# Tuning an antibody against a cyanobacterial DUF2605 protein

A tryptophan sits in the largely helical site on this DUF2605 domain-containing protein from Cyanophyceae, among hydrophobic side chains, acids and arginines. The binder is an antibody Fv, numbered sequentially along each chain. Nothing here is measured: all structures and outcomes are computed.

Target: MNNSAFPDAEVLKNIFEPLLEDFEYWFGRSLVLLEEEELDFMTDIQKHDLITRVKDTLQAVQTVKMMYKLSGEQVGIEVQALMPWHNLMMECQSVGMRFRQSQAS

Starting Fv: VH: EVQLQQSGADLVKPGASVKLSCTASGFTIYGYNMHWVKQRPEQGLEWIGRIEPDDGDTKYDPKFQGKATITTDTSSNTAYLQLSSLTSEDTAVYYCASPSAGVPATLDYWGQGTSVTVSS VL: DIQMTQSPASLSASVGETVTITCRASGNIYFQFAWYQQKQGKSPQLLVYSVSRLVDGVPSRFSGSGSGTQYSLKINSLQPEDFGSYYCQHSHLNLTTFGGGTKLEIK

Backbone model:
Amino acid sequence: MNNSAFPDAEVLKNIFEPLLEDFEYWFGRSLVLLEEEELDFMTDIQKHDLITRVKDTLQAVQTVKMMYKLSGEQVGIEVQALMPWHNLMMECQSVGMRFRQSQAS
Amino acid sequence: EVQLQQSGADLVKPGASVKLSCTASGFTIYGYNMHWVKQRPEQGLEWIGRIEPDDGDTKYDPKFQGKATITTDTSSNTAYLQLSSLTSEDTAVYYCASPSAGVPATLDYWGQGTSVTVSS
Amino acid sequence: DIQMTQSPASLSASVGETVTITCRASGNIYFQFAWYQQKQGKSPQLLVYSVSRLVDGVPSRFSGSGSGTQYSLKINSLQPEDFGSYYCQHSHLNLTTFGGGTKLEIK
């Protein structure tokens, strides 16, 4: 979507800001899993790659959150810019589910 | 095997308190949020709250503020739900549930439920 | 706070029929939406997460969809094992809200 229309201030506060906080929280929790648990179903290379991407993405989330605050809570980003973050979060979810499954056997 | 094993059924009097337990096996609760959910007879699911075992941070649905207290003991791998000043409206099955780390607040593991009956 | 209005509250259908259960959110949500199935006498189980992603092992006759304030769970070719209750869920910062539920009974 390339529409640059500014969303309503209420939508930014009630939807966008909480969404940024959610991404920040979840990627933080994902790093705890990735850095502190044995993930026998991943090679060291796969694990390190995912950690790096999560760290980089968390930094991007924090940067957007800062820019939102610096704009006086008036500027968001396009939904298409959130797709990579969403996709990475689902990858982390898959790892979490596989970890739980590996503990069950 | 990953399991959440809950304490047995309780029959309690109005005005009393009850403390329910939920013990995890197959993983440590450190690093995983623990949630509690209420279901009255023939009713839907009501989220009560959750705790982060790492730092003890809790959040509750406003409806349960002052009614419910969620705690953990990581040495015993157990989460607790304490309900105070019990009334007949507290008669329900109570579930504990755990999301996977990195999963957006979805509850993939559920305990078997604990029945609490409040009667005079 | 986002509230979830789930409909219908109860539904009777025959084996082989297609049914749709809906949830309406009181405000826009994004991807933090799930569906749970609860069979009689059992704990709830996660069925669909992130709006449309099926948990491994869930039959492909289940599908989730939606965006904004409108979300649906569709069950194609209903089977006897599908009866029970269904709940939608939204969460934000680990604050969780369930819909009121739909009891699906086989006619």
């Amino acid at each position: 979507m390339n529409n640059s229309a500014f969303p309503d201030a209420e939508v930014l506060k009630n939807i966008f800001e909480p969404l940024l906080e959610d991404f920040e929280y979840w990627f933080g929790r994902s790093l705890v899993l990735l850095e502190e648990e044995e993930l026998d179903f991943m090679t060291d290379i796969q694990k390190h790659d995912l950690i790096t991407r999560v760290k980089d993405t968390l930094q991007a989330v924090q940067t957007v959150k800062m820019m939102y605050k610096l704009s006086g809570e008036q500027v968001g980003i396009e939904v298409q810019a959130l797709m990579p973050w969403h996709n990475l979060m689902m990858e982390c979810q898959s790892v979490g589910m596989r970890f739980r499954q590996s503990q069950a056997s | 095997e990953v399991q959440l094993q809950q304490s047995g059924a309780d029959l309690v009097k109005p005005g009393a308190s009850v403390k329910l337990s939920c013990t995890a096996s197959g993983f440590t609760i450190y690093g995983y949020n623990m949630h509690w959910v209420k279901q009255r007879p023939e009713q839907g699911l009501e989220w009560i709250g959750r705790i982060e075992p790492d730092d003890g941070d809790t959040k509750y649905d406003p409806k349960f503020q002052g009614k419910a207290t969620i705690t953990t003991d990581t040495s015993s791998n157990t989460a607790y739900l304490q309900l105070s000043s019990l009334t007949s409206e507290d008669t329900a099955v109570y579930y504990c549930a755990s999301p996977s780390a990195g999963v957006p607040a979805t509850l993939d593991y559920w305990g078997q439920g604990t029945s609490v009956t409040v009667s005079s | 706070d986002i509230q979830m209005t789930q409909s219908p509250a109860s539904l009777s259908a025959s084996v082989g029929e297609t049914v749709t259960i809906t949830c309406r959110a009181s405000g826009n949500i994004y991807f933090q939406f799930a569906w749970y199935q609860q069979k009689q006498g059992k704990s709830p189980q996660l069925l669909v997460y992130s709006v449309s992603r099926l948990v491994d092992g869930v039959p492909s006759r289940f599908s989730g969809s939606g965006s904004g304030t409108q979300y649906s769970l569709k069950i194609n070719s209903l089977q006897p094992e599908d009866f029970g209750s269904y709940y939608c869920q939204h969460s934000h910062l680990n604050l969780t809200t369930f819909g009121g539920g739909t009891k699906l009974e086989i006619k």

Each mutant is built on, and compared with, the best design so far. Substituted residues are the antibody's, and their contact partners are the target's.

## Mutant 1

Heavy-chain Pro99→Thr, Ser100→Gly, Gly102→Phe and Pro104→Leu remodel CDR-H3. The old residues meet target Arg100 at position 99, Gly96 at 100, and Trp26, Met89 and Gln93 at 104, while Gly102 only grazes the surface.

Computed binding is essentially unchanged, so nothing is kept. Phe102 reaches Arg29 and Leu33, but Leu104 leaves Trp26 and Met89 for Met97, so gains and losses may cancel.

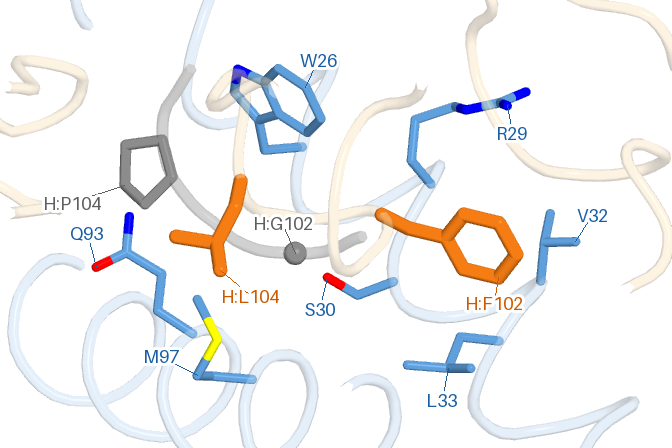
Heavy-chain Gly102→Phe and Pro104→Leu near target Trp26, Arg29 and Leu33, with old side chains gray, new ones orange and target residues blue. In every panel, a dashed line is a polar contact in that particular model; the description keeps to bonds found in a majority of the models.

## Mutant 2

Heavy-chain Glu52→Leu and light-chain Asn94→Trp replace hydrogen-bond partners of target Tyr25. Light-chain Phe31→Leu and Arg53→Phe alter contacts with Leu19, Phe23 and His86, and with Met90, respectively.

The prediction is a draw, and the starting design stays. Leu31 retains only His86, but Trp94 lies against Glu17, Pro18 and Glu21, perhaps offsetting the losses.

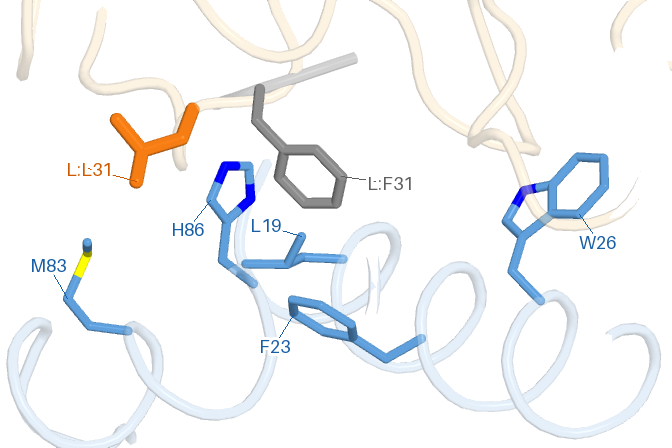
Light-chain Phe31→Leu beside target Leu19, Phe23 and His86.

## Mutant 3

Heavy-chain Phe27→Arg, Val103→Ile and Pro104→Val join light-chain Ser50→Arg. Phe27 rests on target Arg100, Val103 on Gln93, Pro104 on Trp26, Met89 and Gln93, and Ser50 on Met90.

This mutant is predicted to bind far worse, with no reliable placement to inspect. Putting arginine near Arg100 or losing proline's rigidity could be responsible.

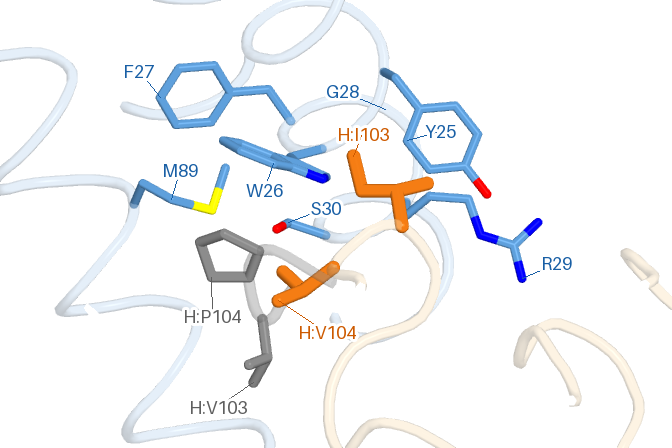
Heavy-chain Val103→Ile and Pro104→Val, laid onto the earlier pose, near target Trp26 and Met89.

## Mutant 4

Heavy-chain Asn33→Phe, Ser100→Asp and Ala105→Ile come with light-chain Ser91→Tyr. Asn33 hydrogen-bonds to target Tyr25 and Ser100 touches Gly96; Ala105 and Ser91 skim Trp26 and Asp22, respectively.

Computed binding goes up, and all four are carried forward. Phe33 meets Tyr25 and Trp26, while the other three make only glancing contact. The pose also shifts, with light-chain Tyr30 now hydrogen-bonding to the Ile77 backbone, so the benefit may be indirect.

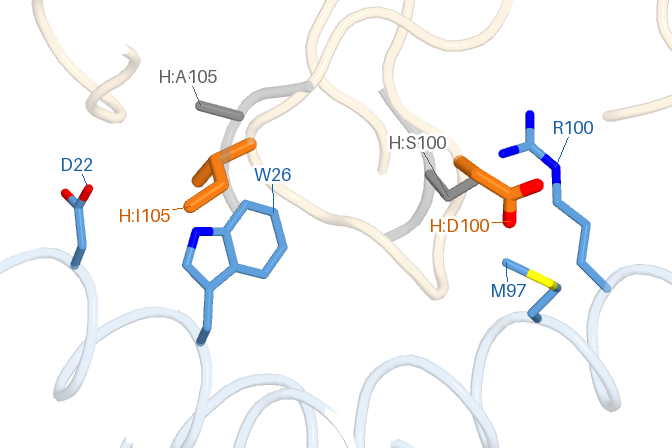
Heavy-chain Ser100→Asp and Ala105→Ile near target Trp26 and Arg100, with the old binder laid onto the new pose.

## Mutant 5

The substitutions are heavy-chain Pro99→Gln, Ala101→Ile and Gly102→Phe, plus light-chain Leu93→Ile. Pro99 makes a backbone hydrogen bond with target Arg100, Ala101 and Gly102 hover near Gly96, and Leu93 contacts Asp22, Tyr25 and Trp26.

The mutant comes out far ahead in the prediction and becomes the best design so far. Gln99 meets Trp26, Ile101 meets Arg29, Ile93 keeps its partners, and Phe102 covers Arg29, Val32, Leu33, Phe99 and Arg100. Burying that patch probably helps, though Phe102 brought no net gain in mutant 1's different loop.

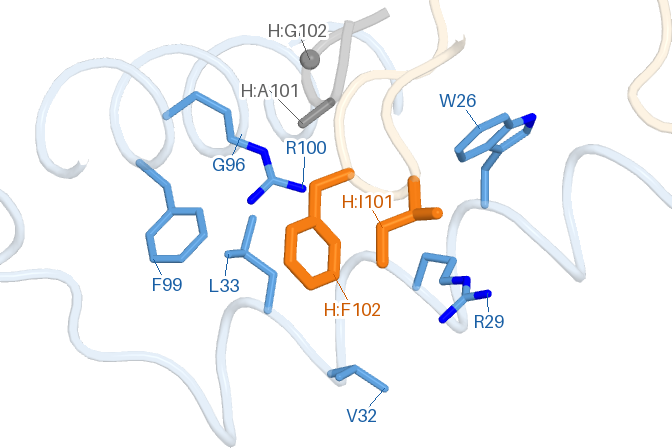
Heavy-chain Gly102→Phe and Ala101→Ile near target Arg29, Leu33 and Phe99, with the old binder laid onto the new pose.

## Mutant 6

Heavy-chain Glu52→Gln and Asp100→Ser replace acids now paired with target Arg29 and Arg100. Heavy-chain Phe102→Leu changes the ring over the Leu33 patch, and light-chain Tyr30→Phe one that contacts Ile15, Phe16, Leu19, Val79, Leu82 and the Ile77 backbone.

Together they are expected to reduce affinity sharply. Both salt bridges go, Leu102 holds only Phe99, and Phe30 loses the hydrogen bond, leaving several plausible causes.

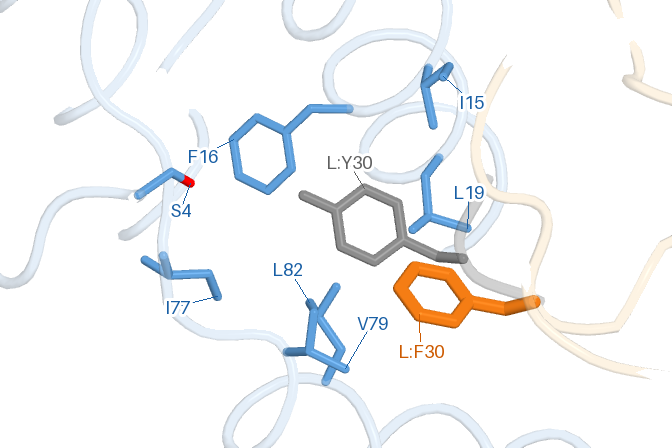
Light-chain Tyr30→Phe among target Leu19, Ile77, Val79 and Leu82.

## Mutant 7

Heavy-chain Asp54→Ser and Ile105→Leu accompany light-chain Tyr30→Arg and Tyr49→Asn. Asp54 pairs with target Arg29, Ile105 and Tyr49 touch Gln93, and Tyr30 occupies the Leu19 patch.

By the model, binding is much less likely. Leu105 keeps Gln93, but Ser54 and Asn49 disengage and Arg30 retains only Val79. A charge probably suits that greasy patch poorly.

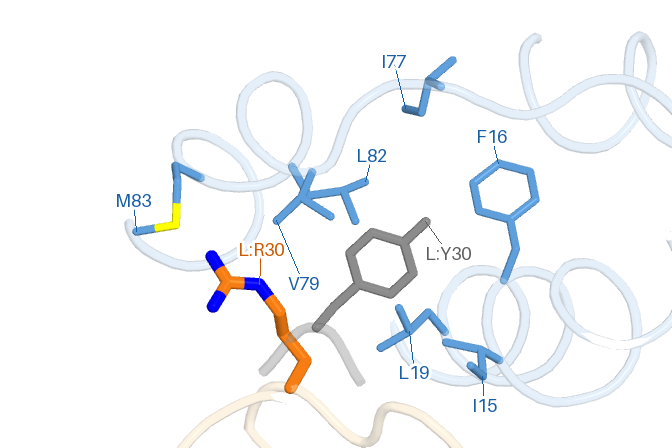
Light-chain Tyr30→Arg near target Leu19, Val79 and Leu82.

## Mutant 8

Here we have heavy-chain Phe33→Met and Asp54→Ser with light-chain Phe31→Ile and Tyr91→Arg. Phe33 touches target Tyr25, Asp54 pairs with Arg29, Phe31 spans Leu19, Phe23, Val79, Leu82, Met83 and His86, and Tyr91 brushes Asp22.

Computed binding goes down. Met33 keeps Tyr25, but Arg91 finds no partner and Ile31 moves toward Met89 and Met90. The lost salt bridge and aromatic coverage are likely costs.

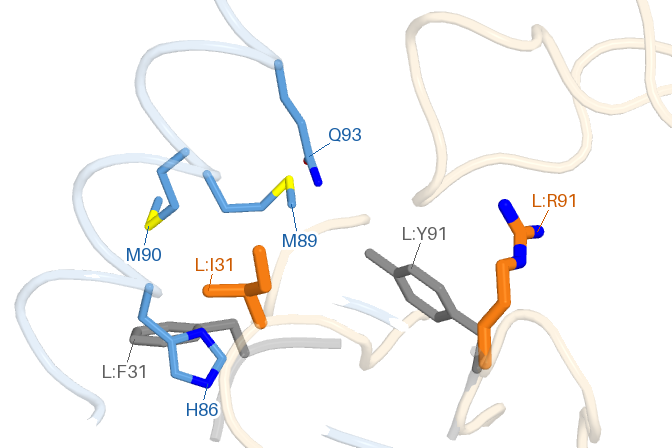
Light-chain Phe31→Ile and Tyr91→Arg near target His86, Met89 and Met90, with the old binder laid onto the new pose.

## Mutant 9

Heavy-chain Phe33→Tyr, Phe102→Leu and Ile105→Ala, with light-chain Phe31→Leu, alter residues on target Tyr25, the Leu33 patch, Gln93 and the Leu19 patch, respectively.

It falls far behind in the prediction, and no trustworthy complex emerges. Shrinking three hydrophobic side chains may remove too much packing, although Leu31 was tolerated in mutant 2.

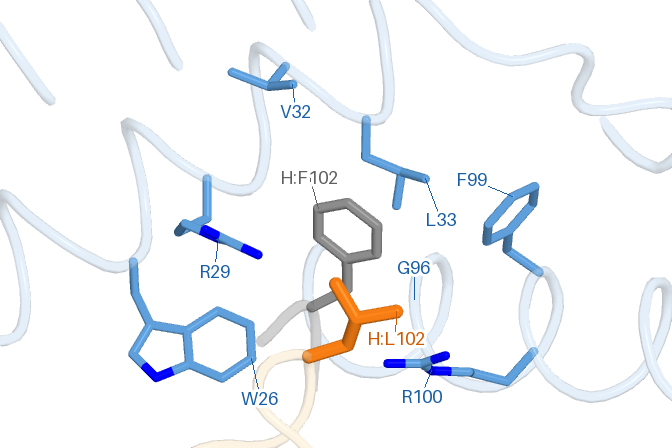
Heavy-chain Phe102→Leu near target Val32, Leu33 and Phe99.

## Mutant 10

Heavy-chain Tyr32→Arg and Val103→Ala are combined with light-chain Tyr30→Arg and His90→Met. Val103 lies on target Gln93, Gly96 and Met97, and Tyr30 on the Leu19 patch. Tyr32 grazes Arg100, and His90 grazes Asn14 and Ile15.

Predicted binding is far worse. Arg32 and Met90 make no lasting contact, Ala103 scarcely reaches the helix, and Arg30 holds only Met83, again suggesting poorer hydrophobic coverage.

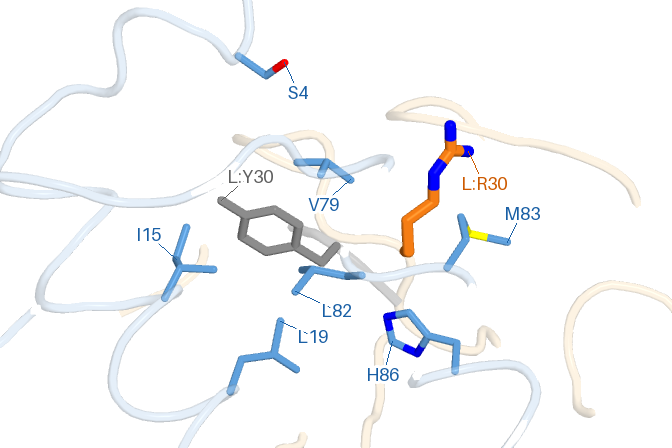
Light-chain Tyr30→Arg near target Leu19, Leu82 and Met83.

## Mutant 11

Heavy-chain Phe33→Ile, Asp100→Ile and Phe102→Leu change the partners of target Tyr25, Arg100 and the Leu33 patch. Light-chain Phe31→Glu changes a ring on the Leu19 patch.

A large drop in affinity is expected, and the pose is too uncertain to read. Isoleucine cannot form a salt bridge, and burying glutamate is usually costly, so either may contribute.

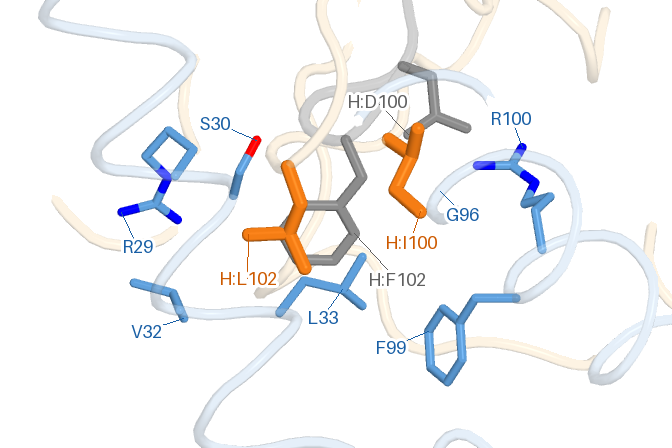
Heavy-chain Phe102→Leu and Asp100→Ile near target Leu33, Phe99 and Arg100.

## Mutant 12

All four substitutions are light-chain: Tyr30→Thr, Phe31→Tyr, Tyr49→Leu and Arg53→Leu. The first two positions cover the target's Leu19 patch, Tyr49 hydrogen-bonds to Gln93, and Arg53 touches Met90.

Computed binding drops steeply. Thr30 and both leucines make only faint contact, while Tyr31 keeps just Phe23 and His86. Threonine is probably too short to stand in for a ring.

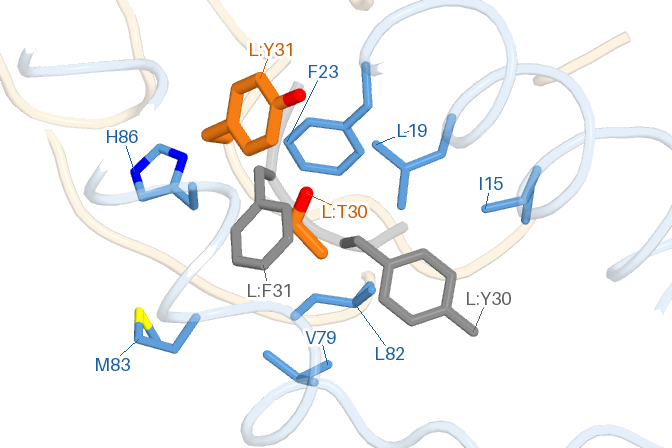
Light-chain Phe31→Tyr and Tyr30→Thr near target Leu19, Phe23 and His86.

## Mutant 13

Heavy-chain Phe33→Val and Phe102→Leu alter contacts with target Tyr25 and the Leu33 patch. Light-chain Gly27→Asn sits near Val11 and Ile15, and Ile93→Gln against Asp22, Tyr25 and Trp26.

This one comes out behind in the prediction. Gln93 of the light chain preserves its contacts and Asn27 reaches Val11, but Val33 only brushes Tyr25 and Leu102 gives up Arg29 and Val32. The missing rings are the likeliest explanation.

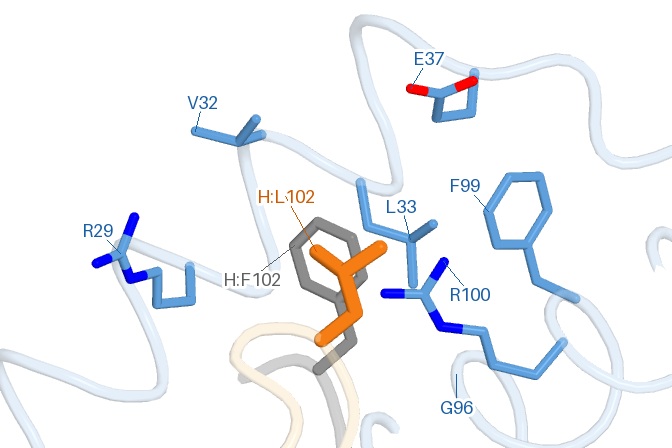
Heavy-chain Phe102→Leu near target Arg29, Val32, Leu33 and Phe99.

## Mutant 14

Heavy-chain Asp54→Gly and Ile105→Val join light-chain Gln32→Asp and Ser50→Gly. Asp54 pairs with target Arg29, Ile105 touches Gln93, Gln32 hydrogen-bonds to Asp22, and Ser50 skims His86 and Met90.

The model makes it far less likely to bind. Both glycines lose contact, Val105 loosens, and Asp32 puts a negative charge beside Asp22, probably turning attraction into repulsion.

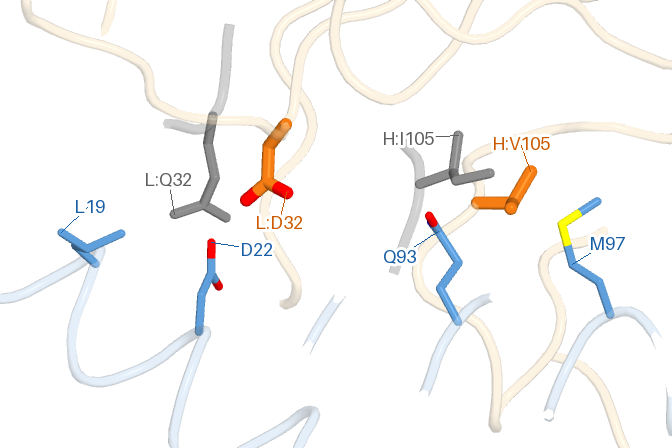
Light-chain Gln32→Asp and heavy-chain Ile105→Val near target Asp22, Gln93 and Met97.

## Mutant 15

Heavy-chain Glu52→Ala and Pro104→Ser come with light-chain Tyr30→Lys and Phe31→Tyr. Glu52 engages target Tyr25 and Arg29, Pro104 touches Trp26, Met89 and Gln93, and both rings cover the Leu19 patch.

It is predicted to bind much worse. Ser104 gains a backbone hydrogen bond with Gln93, but both salt bridges to Arg29 vanish, Lys30 keeps only Val79, and Tyr31 only His86. Those losses presumably dominate.

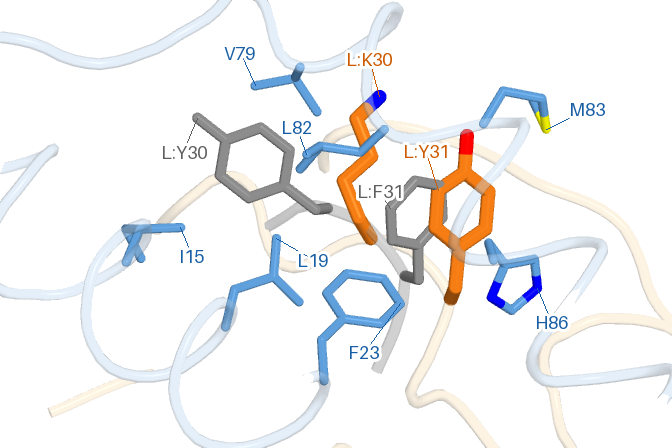
Light-chain Phe31→Tyr and Tyr30→Lys near target Leu19, Val79 and His86.

## Mutant 16

Heavy-chain Phe33→Asn restores the original residue beside target Tyr25. Light-chain Gly27→Asp, Tyr30→Phe and Arg53→Asn change residues grazing Val11 and Ile15, covering the Leu19 patch, and touching Met90, respectively.

The set is expected to enhance affinity and is kept. Asn33 hydrogen-bonds to Tyr25, Asp27 stays peripheral, and Asn53 lets go. Phe30 settles on Leu19, Phe23, Leu82, Met83 and His86, partly taking over from Phe31. That fit may help, but Phe30 also appeared in mutant 6, so context seems to matter.

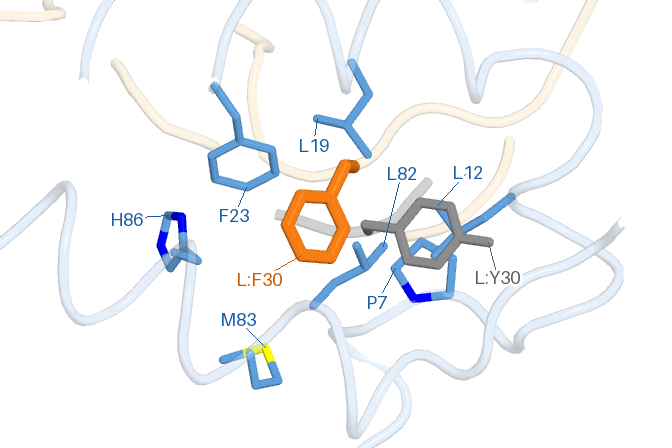
Light-chain Tyr30→Phe among target Leu19, Phe23, Leu82, Met83 and His86.

## What the predictions favor

The best design overall is mutant 16, which builds on mutants 4 and 5. It has a confidently modelled interface and is predicted to bind far better than the start.

Final Fv: VH: EVQLQQSGADLVKPGASVKLSCTASGFTIYGYNMHWVKQRPEQGLEWIGRIEPDDGDTKYDPKFQGKATITTDTSSNTAYLQLSSLTSEDTAVYYCASQDIFVPITLDYWGQGTSVTVSS VL: DIQMTQSPASLSASVGETVTITCRASDNIFFQFAWYQQKQGKSPQLLVYSVSNLVDGVPSRFSGSGSGTQYSLKINSLQPEDFGSYYCQHYHINLTTFGGGTKLEIK

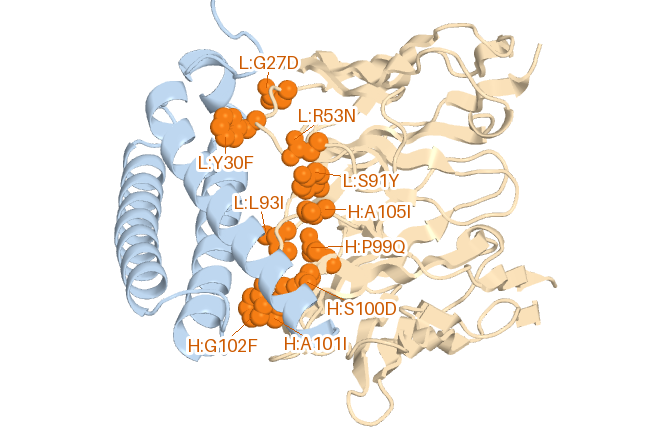
The final complex, with the target pale blue, the binder pale orange and side chains that differ from the start as orange spheres.

No substitution was tested alone, so these preferences are inferred. The predictions favor aromatic rings on two hydrophobic patches: light-chain Phe30 and Phe31 over the target's Leu19, Phe23, Leu82, Met83 and His86, and heavy-chain Phe102 over Val32, Leu33 and Phe99. Between them, heavy-chain Val103, Pro104 and Ile105 supply nonpolar contact with Trp26, Met89, Gln93 and Met97.

Polar sites favor complementary partners: acids at heavy-chain 52 and 54 for target Arg29, an acid at heavy-chain 100 for Arg100, heavy-chain Asn33 for Tyr25, and light-chain Gln32 and His92 for Asp22. The predictions argue against charged or small residues at light-chain 30, leucine at heavy-chain 102, removing the acids once they pair with the arginines, and placing an acid beside target Asp22.